The target is a glutaredoxin from Methanomicrobiales.

Target sequence: MSDSKNIIVYSLEVCPNCEILKSYLQKKEIMYTERSLDDPEALTDLRMNGIFVMEAPVLQIDEEYLTSKEIFAHGEVQNSVEELCKR

Starting nanobody, numbered sequentially along the chain: QVQLQESGGGLVQAGGSLRLSCAVSGSTSGIIFLDWYRQAPGKQRELVASLHSGGRANYADSVKGRFTITRDNAKNTVYLQMNSLKPEDTAVYYCHAFSRNPYLPYAFEEYWGQGTQVTVSS

Backbone model:
């Protein structure tokens, strides 16, 4: 199997932290796809995987999920996010 | 804000049926899911059934084929029809709503009812 990860950003249109996360990933040259939390299929998939979204964004890295609380510290994307995406 | 009030719990023989009701009131336009959870003694609360505002239902494997979640929009009431009940279904059943936050467009809220006891005797 390839070492590249399946990375998905779950976002909403009016979401400052979503824009921060996407800019961070783009700057780090991390490829990702985007799913809208306005899409009922996206929310259903998250709930069926035990992820109950309290705030956008959510970041999926293969089978692992990071909530907004786990992505951000002090308004910035935590350094560990790059490591998780590139492992 | 959303208020949830359950009713219809009680004692029933194994193999029997019950229908739980959850009256939904307050600011309901932002609701995305209406759900039923249950909590048996000594266990964690678990999702039993989930109803999306667009009408799609999802169920825990342990209740598929036996339980049905429905909604009556005219009465603002969600139901859980429980058939072929087993002693393992004994729990407090909670109505739950998952909603958009009305003030923060990127945030969500959840609301819980008080719970209603279902006891299934063997």
């Amino acid at each position: 199997m390839s070492d590249s990860k399946n990375i998905i950003v779950y976002s909403l249109e009016v979401c400052p932290n979503c824009e921060i996360l996407k800019s961070y990933l783009q700057k780090k040259e991390i490829m990702y796809t985007e799913r809208s939390l306005d899409d009922p299929e996206a929310l259903t998939d998250l709930r069926m995987n035990g992820i109950f979204v309290m705030e956008a964004p959510v970041l999926q890295i293969d089978e692992e999920y990071l909530t907004s609380k786990e992505i951000f510290a002090h308004g910035e994307v935590q350094n560990s996010v790059e490591e998780l995406c590139k492992r | 804000q959303v208020q949830l009030q359950e009713s219809g719990g009680g004692l029933v023989q194994a193999g029997g049926s019950l229908r739980l009701s959850c009256a939904v009131s307050g600011s309901t336009s932002g609701i995305i899911f209406l759900d039923w959870y249950r909590q048996a003694p000594g266990k964690q609360r678990e999702l039993v059934a989930s109803l999306h505002s667009g009408g799609r239902a999802n169920y825990a494997d342990s209740v598929k084929g036996r339980f049905t979640i429905t909604r009556d929009n005219a009465k603002n009431t969600v139901y859980l029809q429980m058939n072929s009940l087993k002693p393992e279904d004994t729990a407090v059943y909670y109505c739950h709503a998952f909603s958009r936050n009305p003030y923060l467009p990127y945030a969500f809220e959840e609301y819980w009812g008080q719970g209603t006891q279902v006891t299934v005797s063997s």

All structures and changes in binding described here come from computation, not from measurement.

The first candidate is p.Tyr106Gly, in the binder's CDR3. The tyrosine lies against the target's Cys15, Pro16 and Glu55, and its backbone hydrogen-bonds to that of target Ala56. The substitution is predicted to diminish binding, so the starting design remains the baseline. Glycine keeps the backbone bond but loses the side-chain contacts, and binder Ser50 loses its hydrogen bond to target Arg47. The backbone bond alone seems insufficient without a side chain covering this patch.

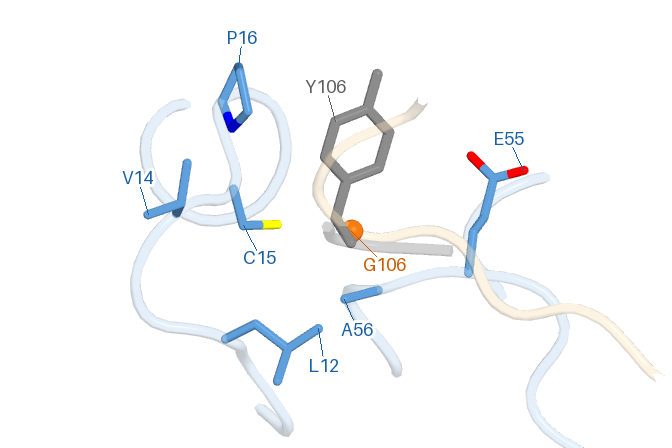
p.Tyr106Gly near target Cys15, Pro16, Glu55 and Ala56, with the old side chain gray, the new one orange and the target's residues blue. Dashes in these pictures mark polar contacts in a single prediction; the description keeps to bonds found in a majority of the models.

In CDR2, p.His52Asn replaces a histidine that rests on target Pro40. This candidate comes out ahead in the prediction and becomes the baseline. Asparagine still meets Pro40 and adds hydrogen bonds to target Glu41 and Thr44, while the binder's Ile32, Phe33 and Phe108 gain contacts along the same target helix. A compact polar side chain probably lets the binder settle closer.

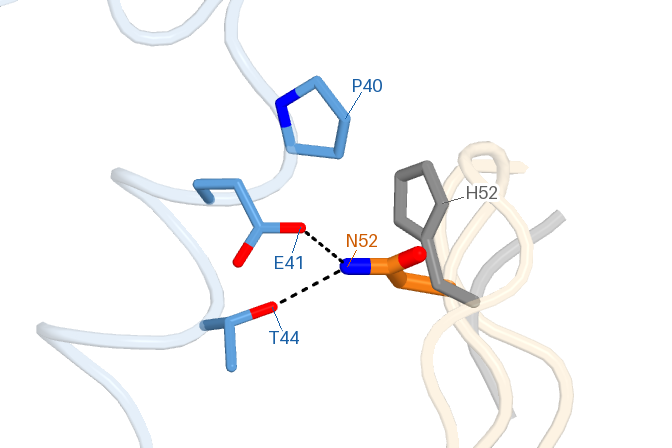
p.His52Asn with target Pro40, Glu41 and Thr44.

Next, p.Tyr106Ile exchanges the ring that covers target Cys15 and Pro16 for a branched aliphatic group. Predicted binding is essentially unchanged, and tyrosine stays. Isoleucine contacts target Leu12 and Cys15, but gives up Pro16 and the backbone bond to target Ala56. Nonpolar bulk can apparently serve here in more than one arrangement.

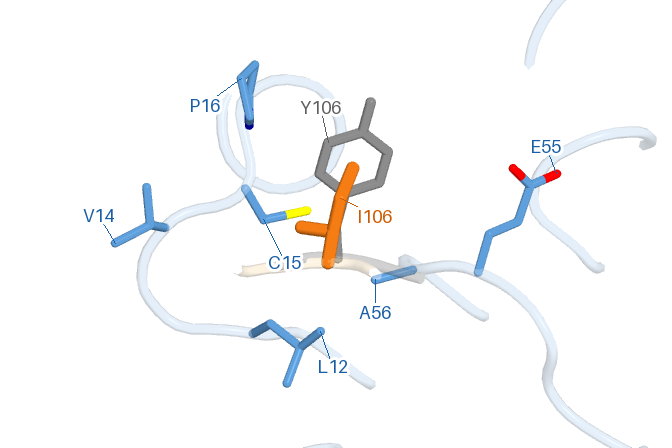
p.Tyr106Ile near target Leu12, Cys15, Pro16 and Ala56.

The substitution p.Phe33Tyr adds a hydroxyl to a CDR1 ring that sits against Leu43, Thr44 and Arg47 on the target helix. Predicted binding is greatly reduced, and the baseline keeps phenylalanine. Tyrosine retains those contacts and hydrogen-bonds to the backbone of Leu43 and Thr44 and to the Thr44 side chain. However, binder Ile32 leaves target Pro40, binder Asn52 loses its bond to target Glu41, and binder Phe108 leaves Leu43. Making room for the hydroxyl may cost more than its bonds return.

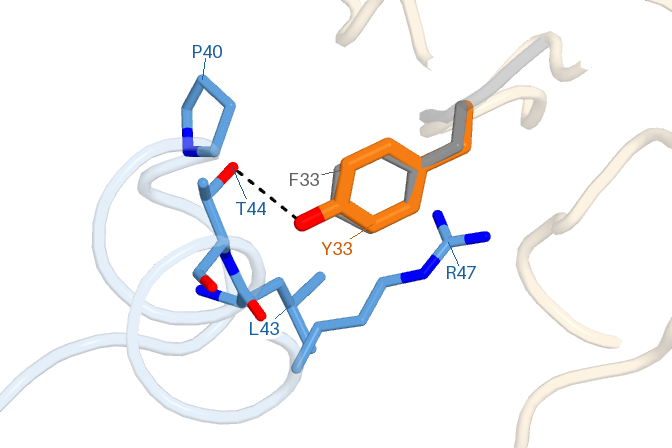
p.Phe33Tyr with target Pro40, Leu43, Thr44 and Arg47.

Binder Phe108, in CDR3, nestles among target Leu12, Leu37, Leu43, Val53, Met54 and Glu55, and pairs its backbone with that of Met54. With p.Phe108Asn, the design comes out far behind in the prediction and is set aside. Asparagine preserves the backbone pairing and bonds to the Val53 backbone, but the ring's contacts vanish. A small amide is likely a poor filler for so hydrophobic a pocket.

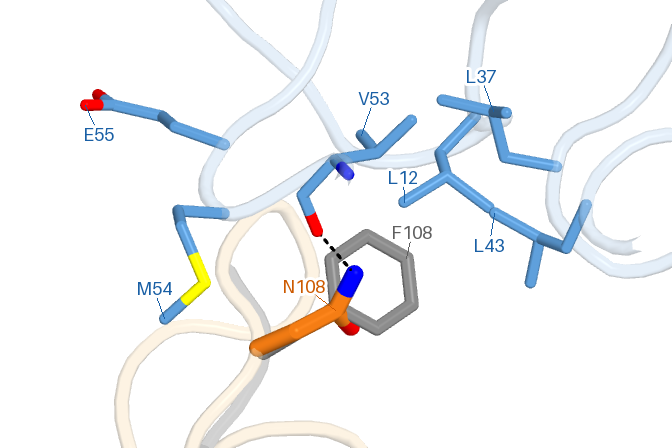
p.Phe108Asn among target Leu12, Leu37, Leu43, Val53, Met54 and Glu55.

Further along CDR3, p.Glu110Asp shortens an acidic side chain that only grazes target Met54. Predicted binding is reduced, so glutamate is retained. Aspartate makes no lasting contact with the target. Since the charge is the same, the extra reach of glutamate may be what matters, though so faint a contact is thin evidence.

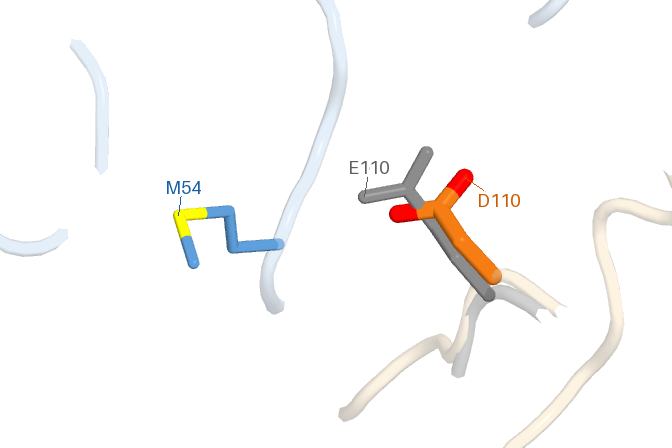
p.Glu110Asp beside target Met54.

The candidate p.Asn52Asp puts a charge on the CDR2 residue that touches target Pro40 and hydrogen-bonds to target Glu41 and Thr44. It comes out about level in the prediction, and asparagine stays in the baseline. Aspartate keeps the Pro40 contact without those hydrogen bonds, and binder Phe33 now reaches Pro40 too. This refines the earlier interpretation: asparagine's advantage over histidine may owe more to its size, which aspartate shares, than to its bonds.

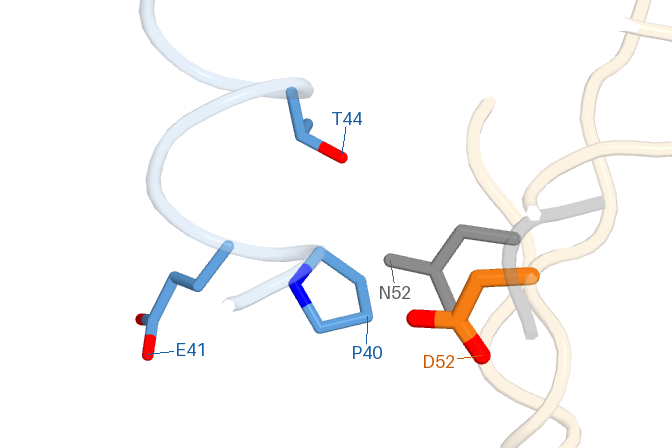
p.Asn52Asp with target Pro40, Glu41 and Thr44.

Binder Arg56, also in CDR2, forms a salt bridge with target Glu41, and p.Arg56Lys offers a different positive group. The change is predicted to diminish binding and is not kept. Lysine finds no stable partner, binder Asn52 loses its contacts with target Pro40 and Glu41, and binder Ile32 also leaves Pro40. Arginine's longer reach and broad guanidinium group probably secure this region in a way that charge alone cannot.

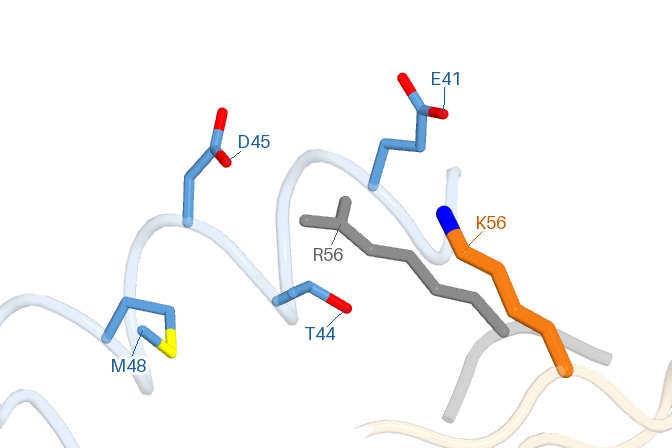
p.Arg56Lys near target Glu41, Thr44, Asp45 and Met48.

With p.Ala107Ser, a hydroxyl is added to a CDR3 residue that brushes target Met54 and Glu55. Predicted binding is sharply reduced, and alanine remains. Serine makes the same faint contacts, so the interface offers no clear explanation. One possibility is that it disturbs the loop between binder residues 106 and 108, both of which bond to the target's backbone.

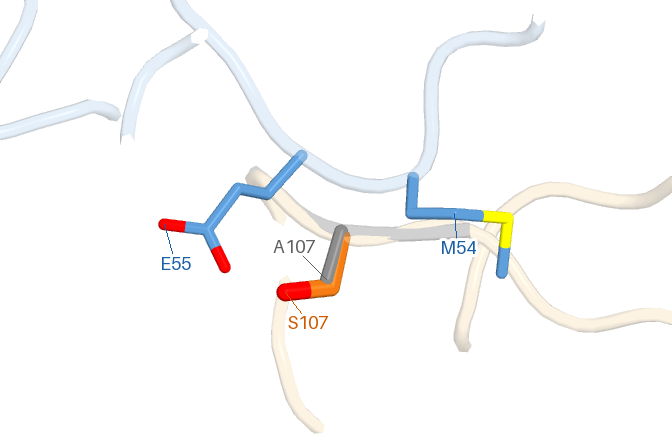
p.Ala107Ser beside target Met54 and Glu55.

The substitution p.Tyr106Trp enlarges the CDR3 ring that covers target Cys15 and Pro16, at the residue whose backbone bonds to target Ala56. It is predicted to boost binding and joins Asn52 in the baseline. Tryptophan has the same partners as tyrosine, so the gain plausibly comes from covering them more fully. That would fit the series at this position, in which glycine falls short, isoleucine matches tyrosine and the largest ring leads.

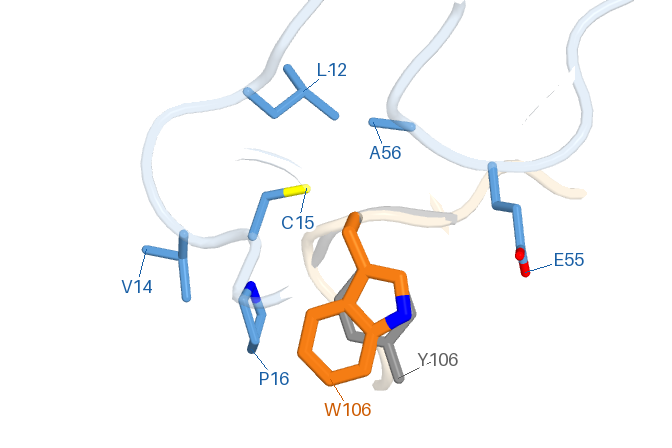
p.Tyr106Trp near target Cys15, Pro16 and Ala56.

In p.Phe108Tyr, the binder ring enclosed by target Leu12, Leu37, Leu43, Val53, Met54 and Glu55 acquires a hydroxyl. The prediction shows no real change in binding, and phenylalanine is retained. Tyrosine keeps most of the pocket contacts and the backbone pairing with Met54, trading nonpolar contact with Leu12 and Leu37 for a hydrogen bond to the Leu37 backbone. The pocket seems to accept a polar tip as long as a ring still fills it.

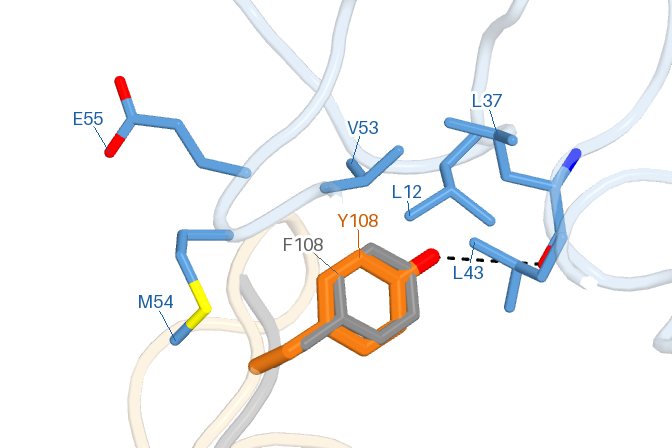
p.Phe108Tyr among target Leu12, Leu37, Leu43, Val53, Met54 and Glu55.

The next candidate, p.Asn58Thr, alters a CDR2 residue in only glancing contact with target Thr44 and Met48. Predicted binding is improved, and Thr58 is carried forward with Asn52 and Trp106. Threonine touches the same residues just as lightly, while the binder's framework Leu47 gains contact with target Phe52. The local contacts do not explain the gain, although a β-branched residue might steady the binder's strand.

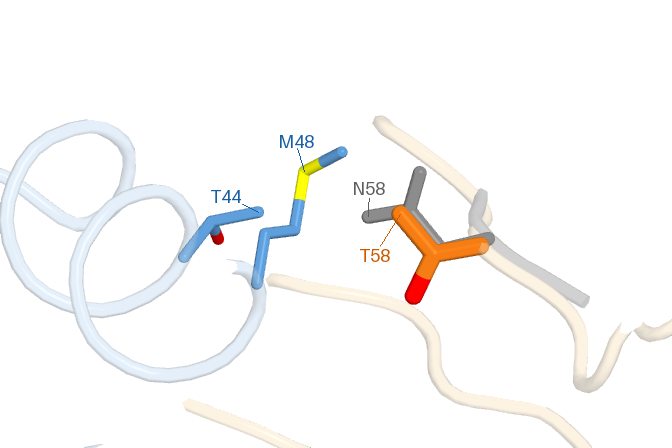
p.Asn58Thr beside target Thr44 and Met48.

Binder Ser53 skims target Pro40 from CDR2, and p.Ser53Gly removes its side chain. This design comes out well behind in the prediction, leaving the baseline as it is. Glycine has no persistent contact with the target. The loss of so light a touch hardly accounts for the result, and added flexibility in the loop may contribute.

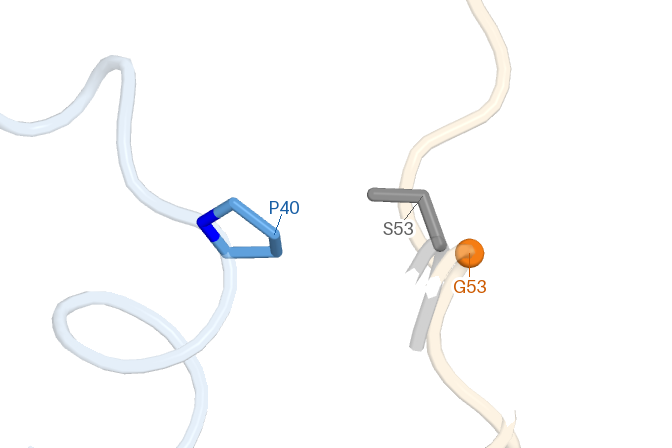
p.Ser53Gly beside target Pro40.

At the end of CDR1, p.Asp35Pro replaces the aspartate that forms a salt bridge with target Arg47. It is predicted to diminish binding greatly and is dropped. Proline hardly reaches Arg47, which also loses its hydrogen bond to binder Ser50 and gains one to binder Tyr37. The missing countercharge is a likely cause, and proline may strain the binder's backbone as well.

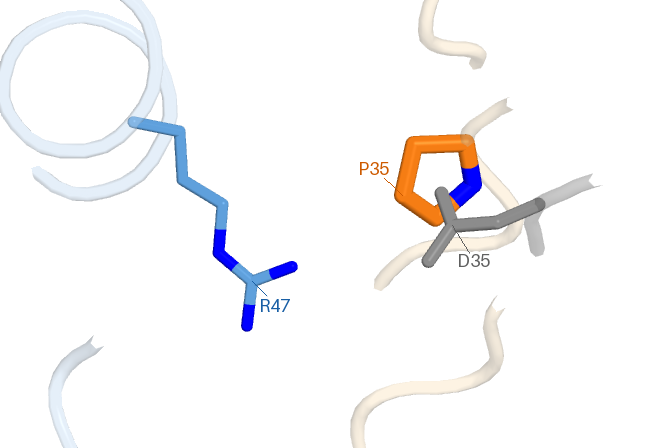
p.Asp35Pro with target Arg47.

Now p.Phe108Asn is applied to the baseline carrying Trp106 and Thr58, where the phenylalanine still occupies the pocket around target Leu37, Leu43, Val53 and Met54. Predicted binding is reduced, less steeply than before, and phenylalanine stays. Asparagine again makes only hydrogen bonds to the backbone of Val53 and Met54. Binder Phe98 shifts from Leu43 and Val53 to Met54, and binder Arg100 and Trp106 pick up contacts, but these apparently cannot replace the ring.

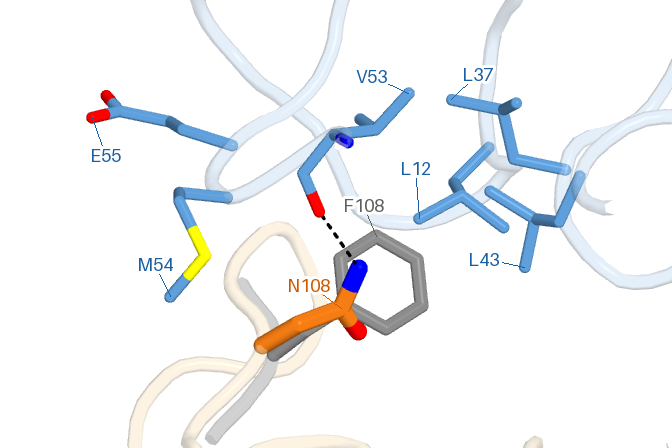
p.Phe108Asn among target Leu12, Leu37, Leu43, Val53, Met54 and Glu55.

The candidate p.Asp35Tyr puts an aromatic ring in place of the binder's salt-bridge partner for target Arg47. It comes out far behind in the prediction, so aspartate is kept. Tyrosine lies against Arg47, and binder Tyr37 and His96 hydrogen-bond to that arginine, but binder Phe33 loses contact with it and with target Thr44. Together with the proline result, this suggests that neutral contacts are no substitute for the charge pair.

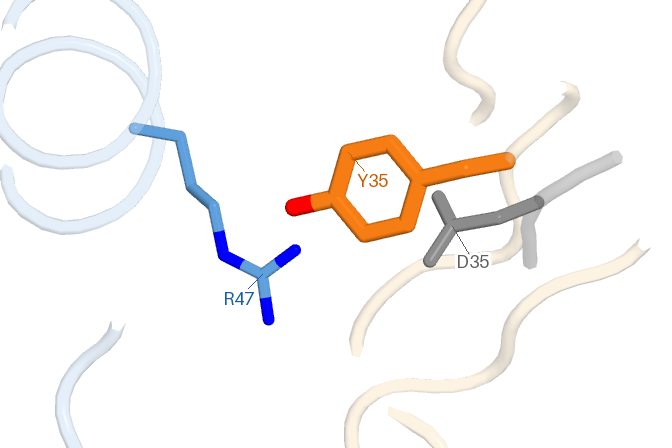
p.Asp35Tyr with target Arg47.

With p.Asn52Lys, a long positive side chain replaces the CDR2 amide that meets target Pro40, Glu41 and Thr44. Predicted binding is much reduced, and the baseline holds. Lysine keeps Pro40 and forms a salt bridge with Glu41, but the hydrogen bond to Thr44 goes. Nearby, binder Arg56 loses the contact with Thr44 and the salt bridge with target Asp45 that it makes in this baseline. Lysine may crowd or repel that arginine, consistent with a site that prefers short side chains.

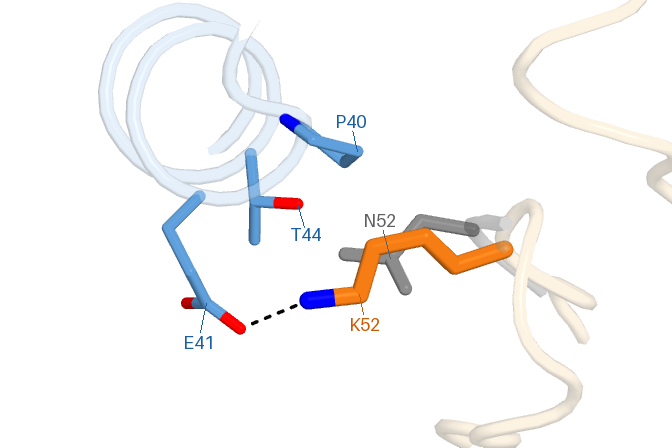
p.Asn52Lys with target Pro40, Glu41 and Thr44.

The substitution p.Gly54Asp gives a side chain to a CDR2 residue that just brushes target Pro40. It is predicted to diminish binding severely and is not adopted. Aspartate gains no firmer contact, and the hydrogen bonds from binder Ser50 to target Arg47 and from binder Asn52 to target Glu41 disappear. The loop may need a backbone shape that glycine adopts easily, or the new charge may be repelled by Glu41.

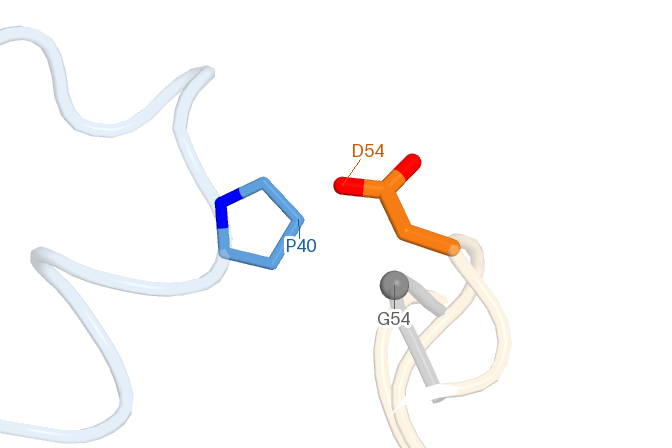
p.Gly54Asp beside target Pro40.

The change p.Phe33Tyr is also made in the present baseline, where the CDR1 ring still rests on target Leu43, Thr44 and Arg47. Predicted binding is again greatly reduced, and phenylalanine remains. The hydroxyl bonds to the backbone of Leu43 and Thr44, while the binder's Ile32, Leu47 and Glu110 lose contact with the target's Pro40, Phe52 and Met54, respectively. In both backgrounds, the extra atom seems to unsettle a close fit.

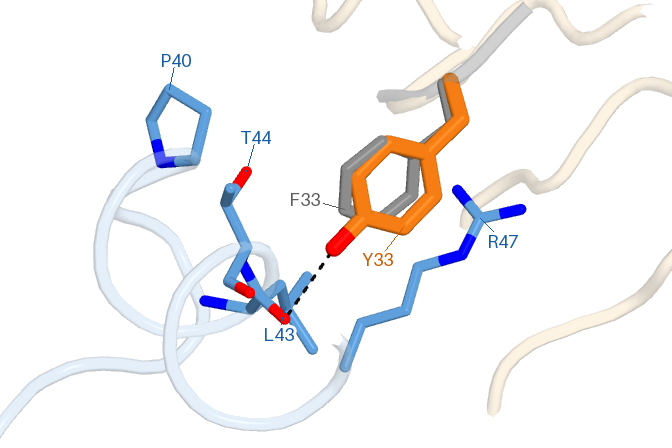
p.Phe33Tyr with target Pro40, Leu43, Thr44 and Arg47.

The best design overall is p.His52Asn + p.Asn58Thr + p.Tyr106Trp. It comes out far ahead of the starting nanobody in the prediction, and its interface is modelled with confidence.

Final sequence: QVQLQESGGGLVQAGGSLRLSCAVSGSTSGIIFLDWYRQAPGKQRELVASLNSGGRATYADSVKGRFTITRDNAKNTVYLQMNSLKPEDTAVYYCHAFSRNPYLPWAFEEYWGQGTQVTVSS

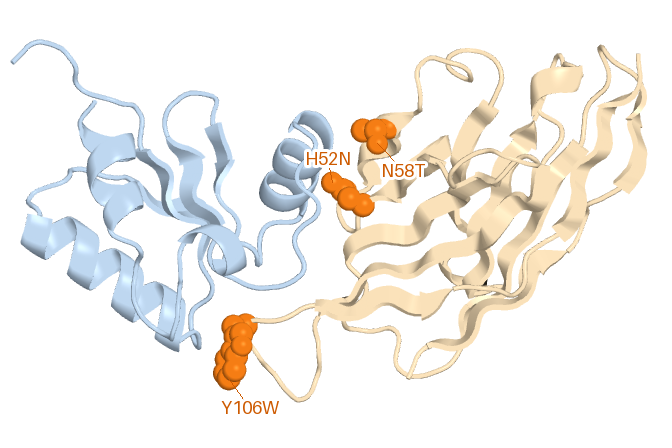
The final complex, with the target pale blue, the binder pale orange and the side chains that differ from the start as orange spheres.

Against this target, the predictions favor a binder that covers the nonpolar patches with large side chains. Binder position 108 wants an aromatic ring, phenylalanine or tyrosine, in the pocket around target Leu37, Leu43, Val53 and Met54. Position 106 wants hydrophobic bulk by target Cys15 and Pro16, with tryptophan the best of those tried. Position 33 favors phenylalanine over tyrosine against target Leu43, Thr44 and Arg47.

Along the target helix, the predictions favor specific charge pairs: binder Asp35 with target Arg47, and binder Arg56 with target Glu41 and Asp45. Binder position 52 suits a short polar residue, asparagine or aspartate, beside target Pro40. The binder's Ser53, Gly54, Thr58, Ala107 and Glu110 touch the target only lightly, yet each is preferred to the alternative tried.

The changes to avoid, by these predictions, are stripping bulk from binder positions 106 and 108, removing the acid at 35, placing lysine at 52 or 56, and adding a hydroxyl at 33 or 107. A new hydrogen bond or salt bridge is no assurance of better predicted binding when neighboring contacts are lost along the way.